Student: The target is a DUF7344 domain-containing protein from Natrialbaceae: MSDATGELDTVLELCRVEHRRIVLAILLKDRRALTLNDLTKEIVRHNHRMSITDVPSETVSRIHLSVVHQHVPKLADAKVITYDRERQLVEPTDRLDGLESSLSTIIGLDSDLDILDTG

The starting nanobody, numbered sequentially, is: QVQLQESGGGLVQPGGSLRLSCAASGRTFSIDGMSWFRQAPGKEREFVAVAMLFSPFTFYADSVQGRFTVSRDDAKNTVYLQMNSLKPEDTAVYYCAIERLTPSGEFQRYWGQGTQVTVSS

Predicted complex (target, then binder):
Amino acid sequence: MSDATGELDTVLELCRVEHRRIVLAILLKDRRALTLNDLTKEIVRHNHRMSITDVPSETVSRIHLSVVHQHVPKLADAKVITYDRERQLVEPTDRLDGLESSLSTIIGLDSDLDILDTG
Amino acid sequence: QVQLQESGGGLVQPGGSLRLSCAASGRTFSIDGMSWFRQAPGKEREFVAVAMLFSPFTFYADSVQGRFTVSRDDAKNTVYLQMNSLKPEDTAVYYCAIERLTPSGEFQRYWGQGTQVTVSS
């Protein structure tokens, strides 16, 4: 018997914020190391529907700082990623793979997030 | 080249206060994030607080929320960290960092040299 309640709470907390859902979706799709810049660009693309260079600098900076100081640390605390500060690289973990079904189900409820299409 | 100059560290008793400064030079920083990290002996560097210049955006680590306040002087490209109600566990080297947005939409991080804060009775 496993304690799925703690994992459900973890999944719901991680998915509570739209920007974190975008990060999780990208990591599940790409399954590789991504930079903090990669994550920021993807959030900007999904939320603003335009190139990062066409979005106001204040908005881009606010998103990036939230990724760096809030979202990545929360994902790392949940052990779904590892974060290499020197290289500014985020890598998915085996735990992320183990939570894929639950995460994909919740993320899939947002029809605007089509990052997890067939792949 | 971006250059960061930290100041304001020192020795203080528990319950006391210190104000750290970090001045950035070397180029215009219209919308940059200026953040504080700290590193205690034998521990990993940890986030403390961040502010954006020319923006009301701030964010704090849970361990300092309510005790530390970050503020800025946009004309001087300077961020301040007001540290109140200091505890021995706040003892660390405090580092300033900048997340600078390049014209190509990429962020680059630059670190300061650090300033020692010691809270001891």
């Amino acid at each position: 018997m496993s304690d799925a309640t703690g994992e459900l709470d973890t999944v719901l907390e991680l998915c509570r914020v739209e920007h974190r859902r975008i990060v999780l979706a990208i990591l599940l799709k790409d399954r590789r190391a991504l930079t903090l810049n990669d994550l920021t660009k993807e959030i900007v693309r999904h939320n603003h529907r335009m190139s990062i260079t066409d979005v106001p600098s204040e908005t881009v900076s606010r998103i990036h700082l939230s990724v760096v100081h809030q979202h990545v640390p929360k994902l790392a605390d949940a052990k779904v990623i590892t974060y290499d500060r020197e290289r500014q690289l985020v890598e998915p973990t085996d735990r992320l793979d183990g939570l894929e079904s639950s995460l994909s189900t919740i993320i899939g409820l947002d029809s605007d997030l089509d990052i997890l299409d067939t792949g | 080249q971006v250059q960061l100059q930290e100041s304001g560290g020192g020795l203080v008793q528990p319950g006391g206060s210190l104000r750290l400064s970090c001045a950035a030079s070397g180029r215009t920083f219209s919308i940059d994030g200026m953040s504080w990290f700290r590193q205690a002996p034998g521990k990993e560097r940890e986030f403390v607080a961040v502010a954006m210049l020319f923006s009301p955006f701030t964010f704090y680590a849970d361990s300092v929320q309510g005790r530390f306040t970050v503020s800025r002087d946009d004309a001087k490209n300077t961020v301040y960290l007001q540290m109140n109600s200091l505890k021995p566990e706040d003892t660390a080297v405090y580092y300033c960092a900048i997340e600078r947005l390049t014209p190509s939409g990429e962020f680059q991080r630059y670190w300061g040299q650090g300033t020692q804060v010691t809270v001891s009775s």

Tutor: All structures and effects on binding here are a model's predictions, presumably reasonable but not measured.

Student: The first trial makes L101I and E106T in the binder's CDR3. What happens?

Tutor: Predicted affinity increases, and this becomes the running best. The binder shifts, and position 101 moves from target S57 and V60 to S61, H64 and L65. Position 106 gives up a hydrogen bond to target N37 and a salt bridge to K41, while binder E99 gains a hydrogen bond to target H69. The new seating may outweigh those losses, though neither swap can be credited alone.

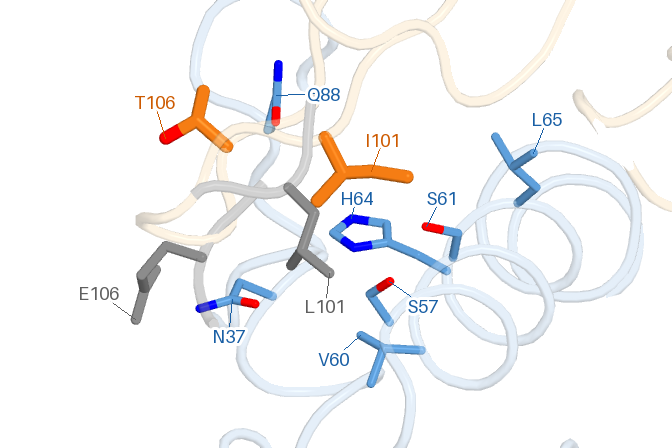
L101I and E106T near target N37, S61, H64 and L65, with old side chains gray, new ones orange and target residues blue. Each close-up shows one of several predicted models, with close polar atoms joined by dashes; some don't hold up in repeat predictions, and the text doesn't count them.

Student: What about D32Y in CDR1 with R109A in CDR3?

Tutor: The pair is predicted to be harmful. Binder D32 hydrogen-bonds to target S61, whereas tyrosine rests against it and bonds to S57 instead. Alanine loses arginine's faint contact with target V68 and H69. Either change could be responsible.

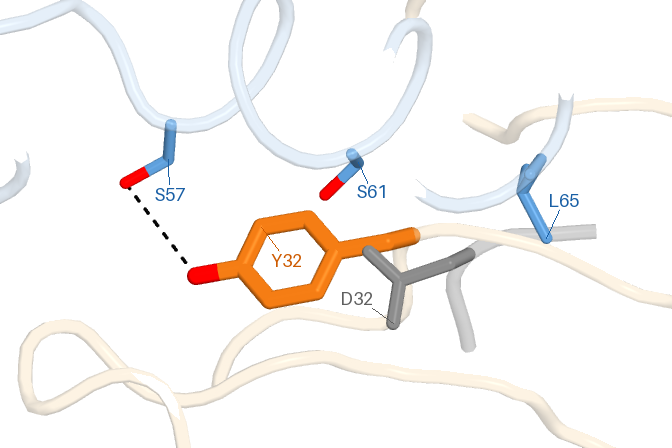
D32Y beside target S57, S61 and L65.

Student: And G33W in CDR1 with F57Y in CDR2?

Tutor: Predicted affinity decreases sharply, and the binder cannot be placed reliably. In the running best, G33 grazes target L65 and F57 lies against target R62. There may be no room for tryptophan where glycine sits.

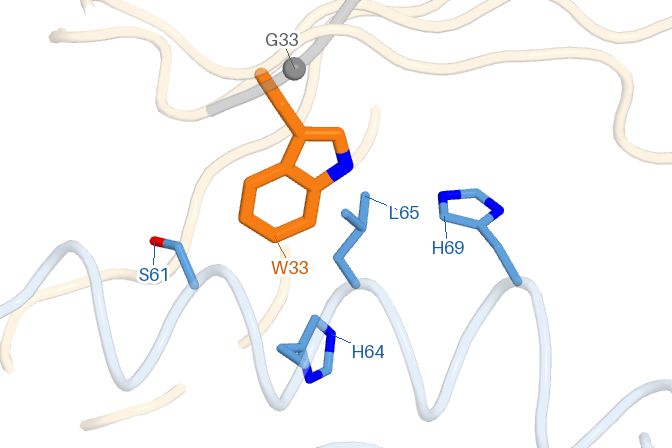
G33W with target S61, H64, L65 and H69.

Student: How does D32Y fare alongside F107I in CDR3?

Tutor: This trial is predicted to be harmful too. Isoleucine keeps position 107's contact with target V68 and its backbone hydrogen bond to Q88, and adds H64. Y32 has no stable partner, so losing the bond to target S61 is a plausible cost.

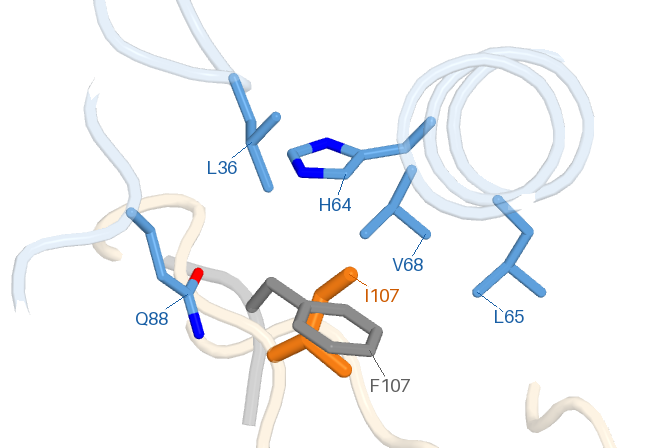
F107I among target H64, V68 and Q88.

Student: What if F59H in CDR2 accompanies F107M?

Tutor: Predicted affinity decreases greatly. Binder F59 normally covers target L65, S66 and Q70, and F107 meets target V68. A smaller, more polar histidine may cover that helix poorly, but the variant's placement is too uncertain to tell.

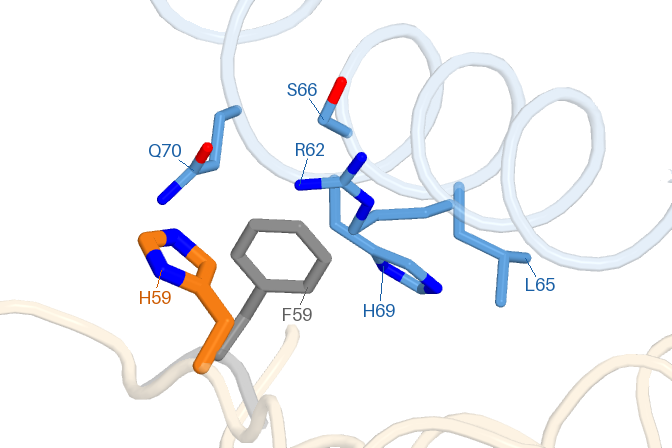
F59H laid onto the earlier design's pose, near target L65, S66 and Q70.

Student: How about I101T and F107W, both in CDR3?

Tutor: They are predicted to be very harmful, leaving no dependable complex. Threonine offers less nonpolar surface to target H64 and L65 than isoleucine does, and tryptophan might crowd target V68.

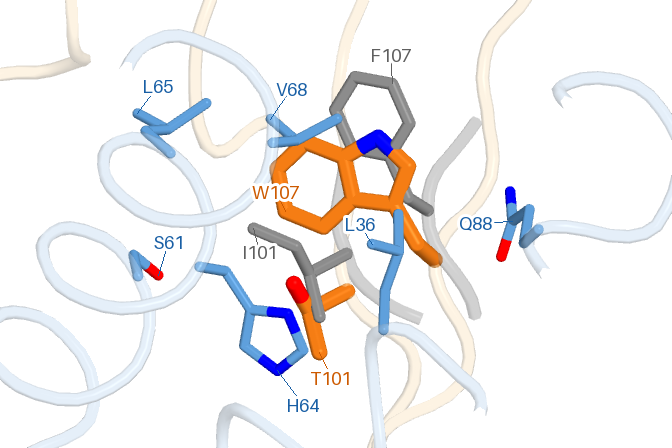
F107W and I101T with target S61, H64, L65 and V68.

Student: What comes of D32V with S55D in CDR2?

Tutor: A large decrease in predicted affinity, with no trustworthy pose. The original side chains hydrogen-bond to target S61 and E58, respectively. Valine's cannot form such a bond, and aspartate at 55 would probably repel E58.

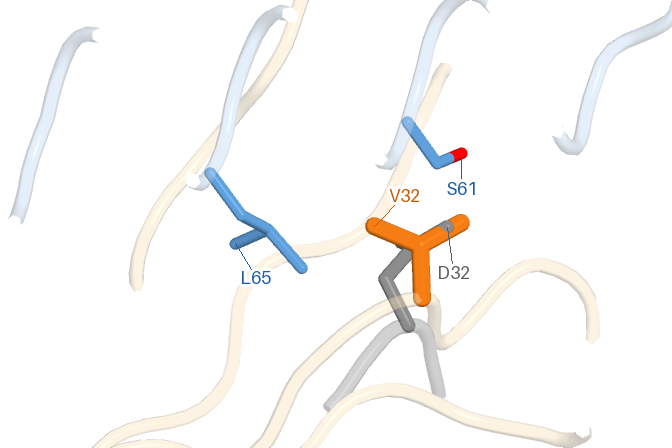
D32V near target S61 and L65.

Student: And M52V with F54R, both in CDR2?

Tutor: These swaps are predicted to be helpful, and both join the running best. The shorter valine keeps target R62 and L65 while releasing E58 and S61. Binder F54 has no lasting contact, whereas arginine just reaches target E58. Their opposite charges may help, though such a light touch hardly settles the cause.

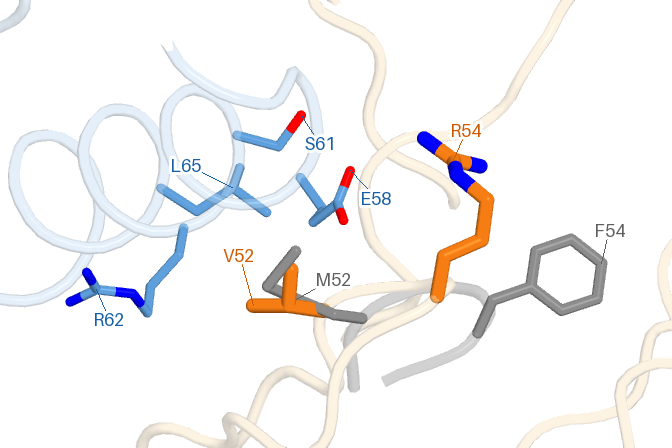
M52V and F54R beside target E58, S61, R62 and L65.

Student: From there, what do V52L and I101F do?

Tutor: Predicted affinity decreases steeply, and no reliable arrangement emerges. Binder V52 sits against target R62 and L65, and I101 against target S61 and H64. Both swaps replace a beta-branched side chain with a larger one, which may fit badly so close to the helix.

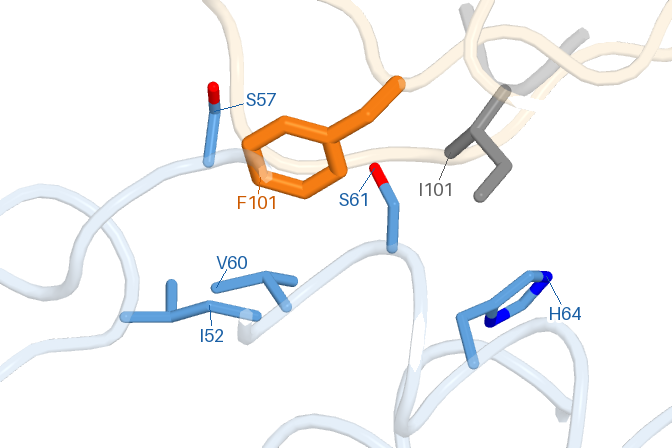
I101F with target S57, V60, S61 and H64.

Student: What about D32E with G105Y in CDR3?

Tutor: That combination is predicted to be strongly harmful. Glutamate preserves the hydrogen bond to target S61, and position 105 trades glancing contacts with target N37 and H64 for K41. Binder F107 moves from target L65 to H64. These modest changes don't explain so large a loss.

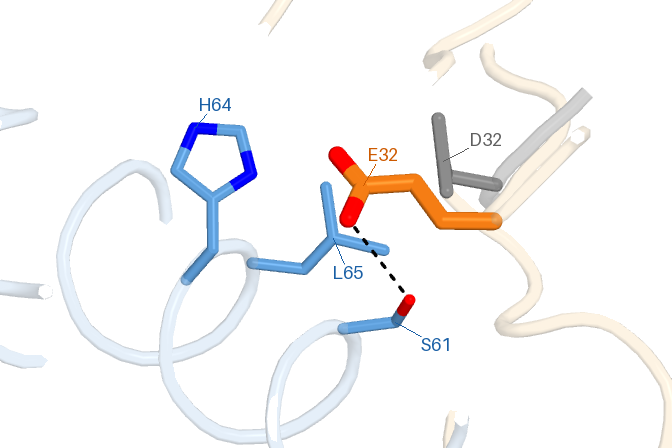
D32E next to target S61, H64 and L65.

Student: Suppose CDR2 takes V52I and F57A?

Tutor: The pair is predicted to be harmless but no better, so the running best stays. Isoleucine holds target R62 and L65 as valine does, and alanine still reaches R62. The ring at binder position 57 seems dispensable here.

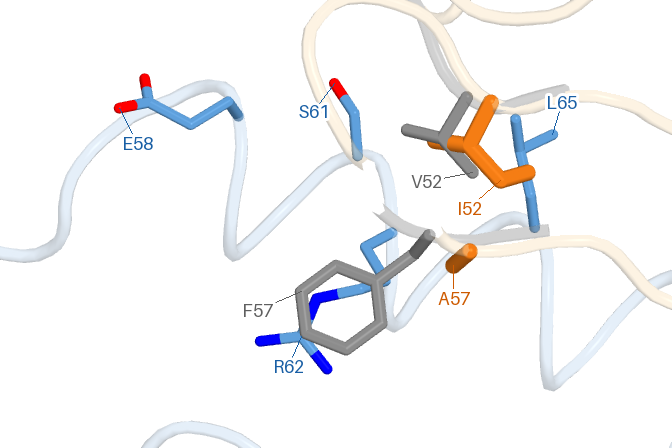
V52I and F57A with target R62 and L65.

Student: And D32V combined with F59E?

Tutor: Predicted affinity decreases. Valine touches target S61 and L65 but loses the hydrogen bond. Glutamate at 59 gains one to target S66, yet gives up phenylalanine's contact with L65. A charged group may be a poor substitute for a ring beside that leucine.

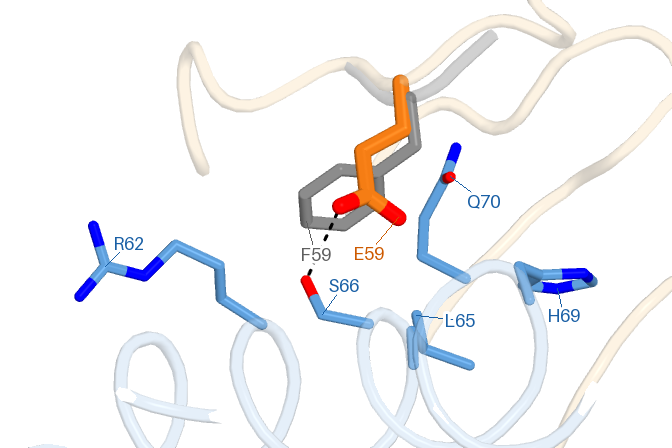
F59E near target L65, S66 and Q70.

Student: What follows from G33I and F107K?

Tutor: They are predicted to be severely harmful, and the binder's position becomes uncertain. Isoleucine adds bulk near target L65, as tryptophan at 33 does, while lysine brings a charge toward nonpolar target V68. Either could disrupt the fit.

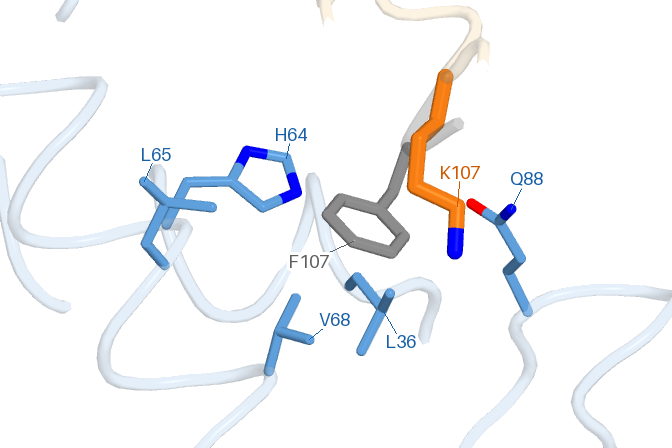
F107K laid onto the earlier design's pose, near target L65, V68 and Q88.

Student: How do D32L and I101V compare with the running best?

Tutor: Predicted affinity is about unchanged, so neither is kept. Leucine loses the hydrogen bond but nestles against target S61, H64 and L65, while V101 retains only H64. Binder E44 also gains a salt bridge to target R85. New contacts may therefore compensate for the missing bond.

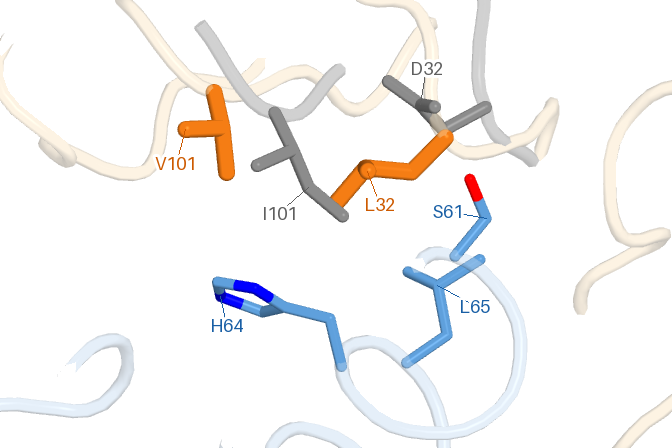
D32L and I101V beside target S61, H64 and L65.

Student: What about F59Y with I101Q?

Tutor: This trial is predicted to be very harmful, with no credible pose to inspect. Both swaps add polar groups where the binder presses on the target, at L65, S66 and Q70 for position 59 and at S61 and H64 for 101. Burying those groups without partners could be costly.

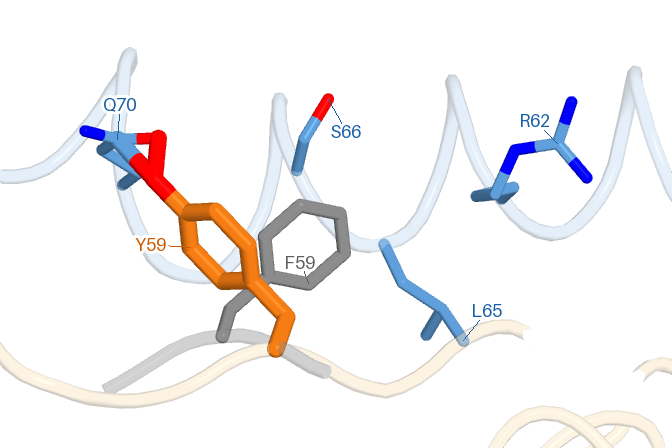
F59Y with target R62, L65, S66 and Q70.

Student: And F57G with F107L?

Tutor: Together they are predicted to be harmless, without displacing the running best. Glycine lets go of target R62, again suggesting that position 57 contributes little. Leucine loses target L65 but keeps V68 and the backbone bond to Q88.

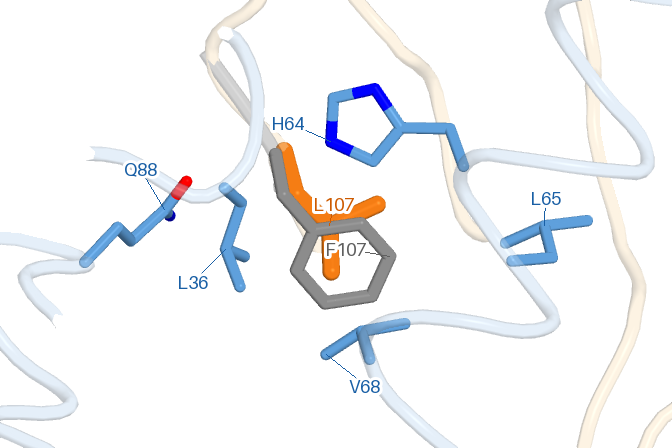
F107L among target L65, V68 and Q88.

Student: What if F107L comes with L53W in CDR2?

Tutor: Predicted affinity increases, and both swaps are kept. L107 again holds target V68 and Q88. Binder L53 has no regular partner, and tryptophan only brushes target E58. Elsewhere, binder Y60 gains a backbone hydrogen bond to target Q70, binder E99 picks up target L65, and binder V52 trades L65 for S61. Since F107L brings no gain alongside F57G, tryptophan may help by adjusting how CDR2 sits, but no trial isolates it.

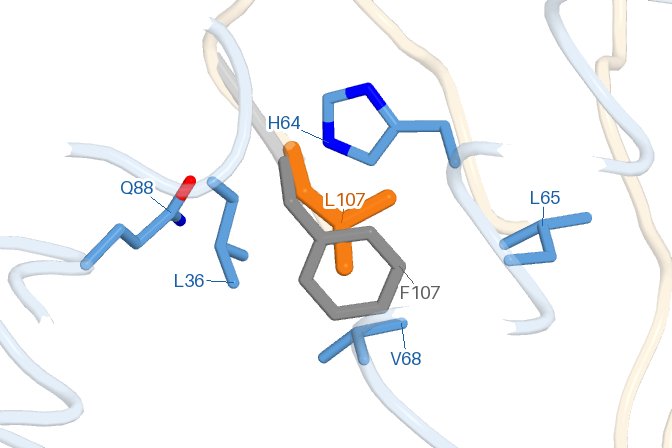
F107L with target H64, L65, V68 and Q88.

Student: Which design is best overall?

Tutor: That one, carrying M52V, L53W, F54R, L101I, E106T and F107L. Its predicted affinity is far above the starting design's, and its interface is modelled with confidence: QVQLQESGGGLVQPGGSLRLSCAASGRTFSIDGMSWFRQAPGKEREFVAVAVWRSPFTFYADSVQGRFTVSRDDAKNTVYLQMNSLKPEDTAVYYCAIERITPSGTLQRYWGQGTQVTVSS

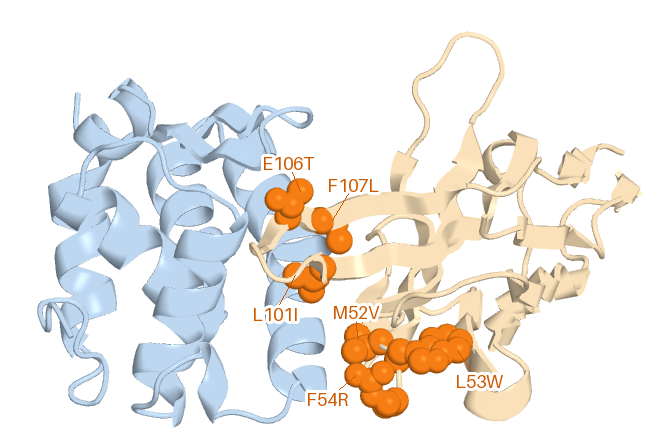
The whole final complex, with the target pale blue, the binder pale orange and side chains that differ from the start as orange spheres.

Student: So what does this target want from a binder?

Tutor: The predictions favor mostly nonpolar cover along the target's helical surface from S61 to Q70. Compact binder side chains suit it: V52 on target S61 and R62, I101 on H64, and L107 on V68. The binder's F59 ring covers target L65, S66 and Q70, while its F47 and V50 meet target H69.

Polar links complete the interface, from binder D32 to target S61, E99 to H69 and D62 to K74, and through the backbone from Y60 to Q70 and L107 to Q88. Binder position 57 tolerates small residues, and 32 appears to accept leucine.

Because the swaps come in pairs, the cautions are inferences. The predictions favor keeping glycine at binder positions 33 and 105, and avoiding tyrosine at 32, negative charge near target E58, polar replacements at 59 or 101, and extra bulk at 101 or 107.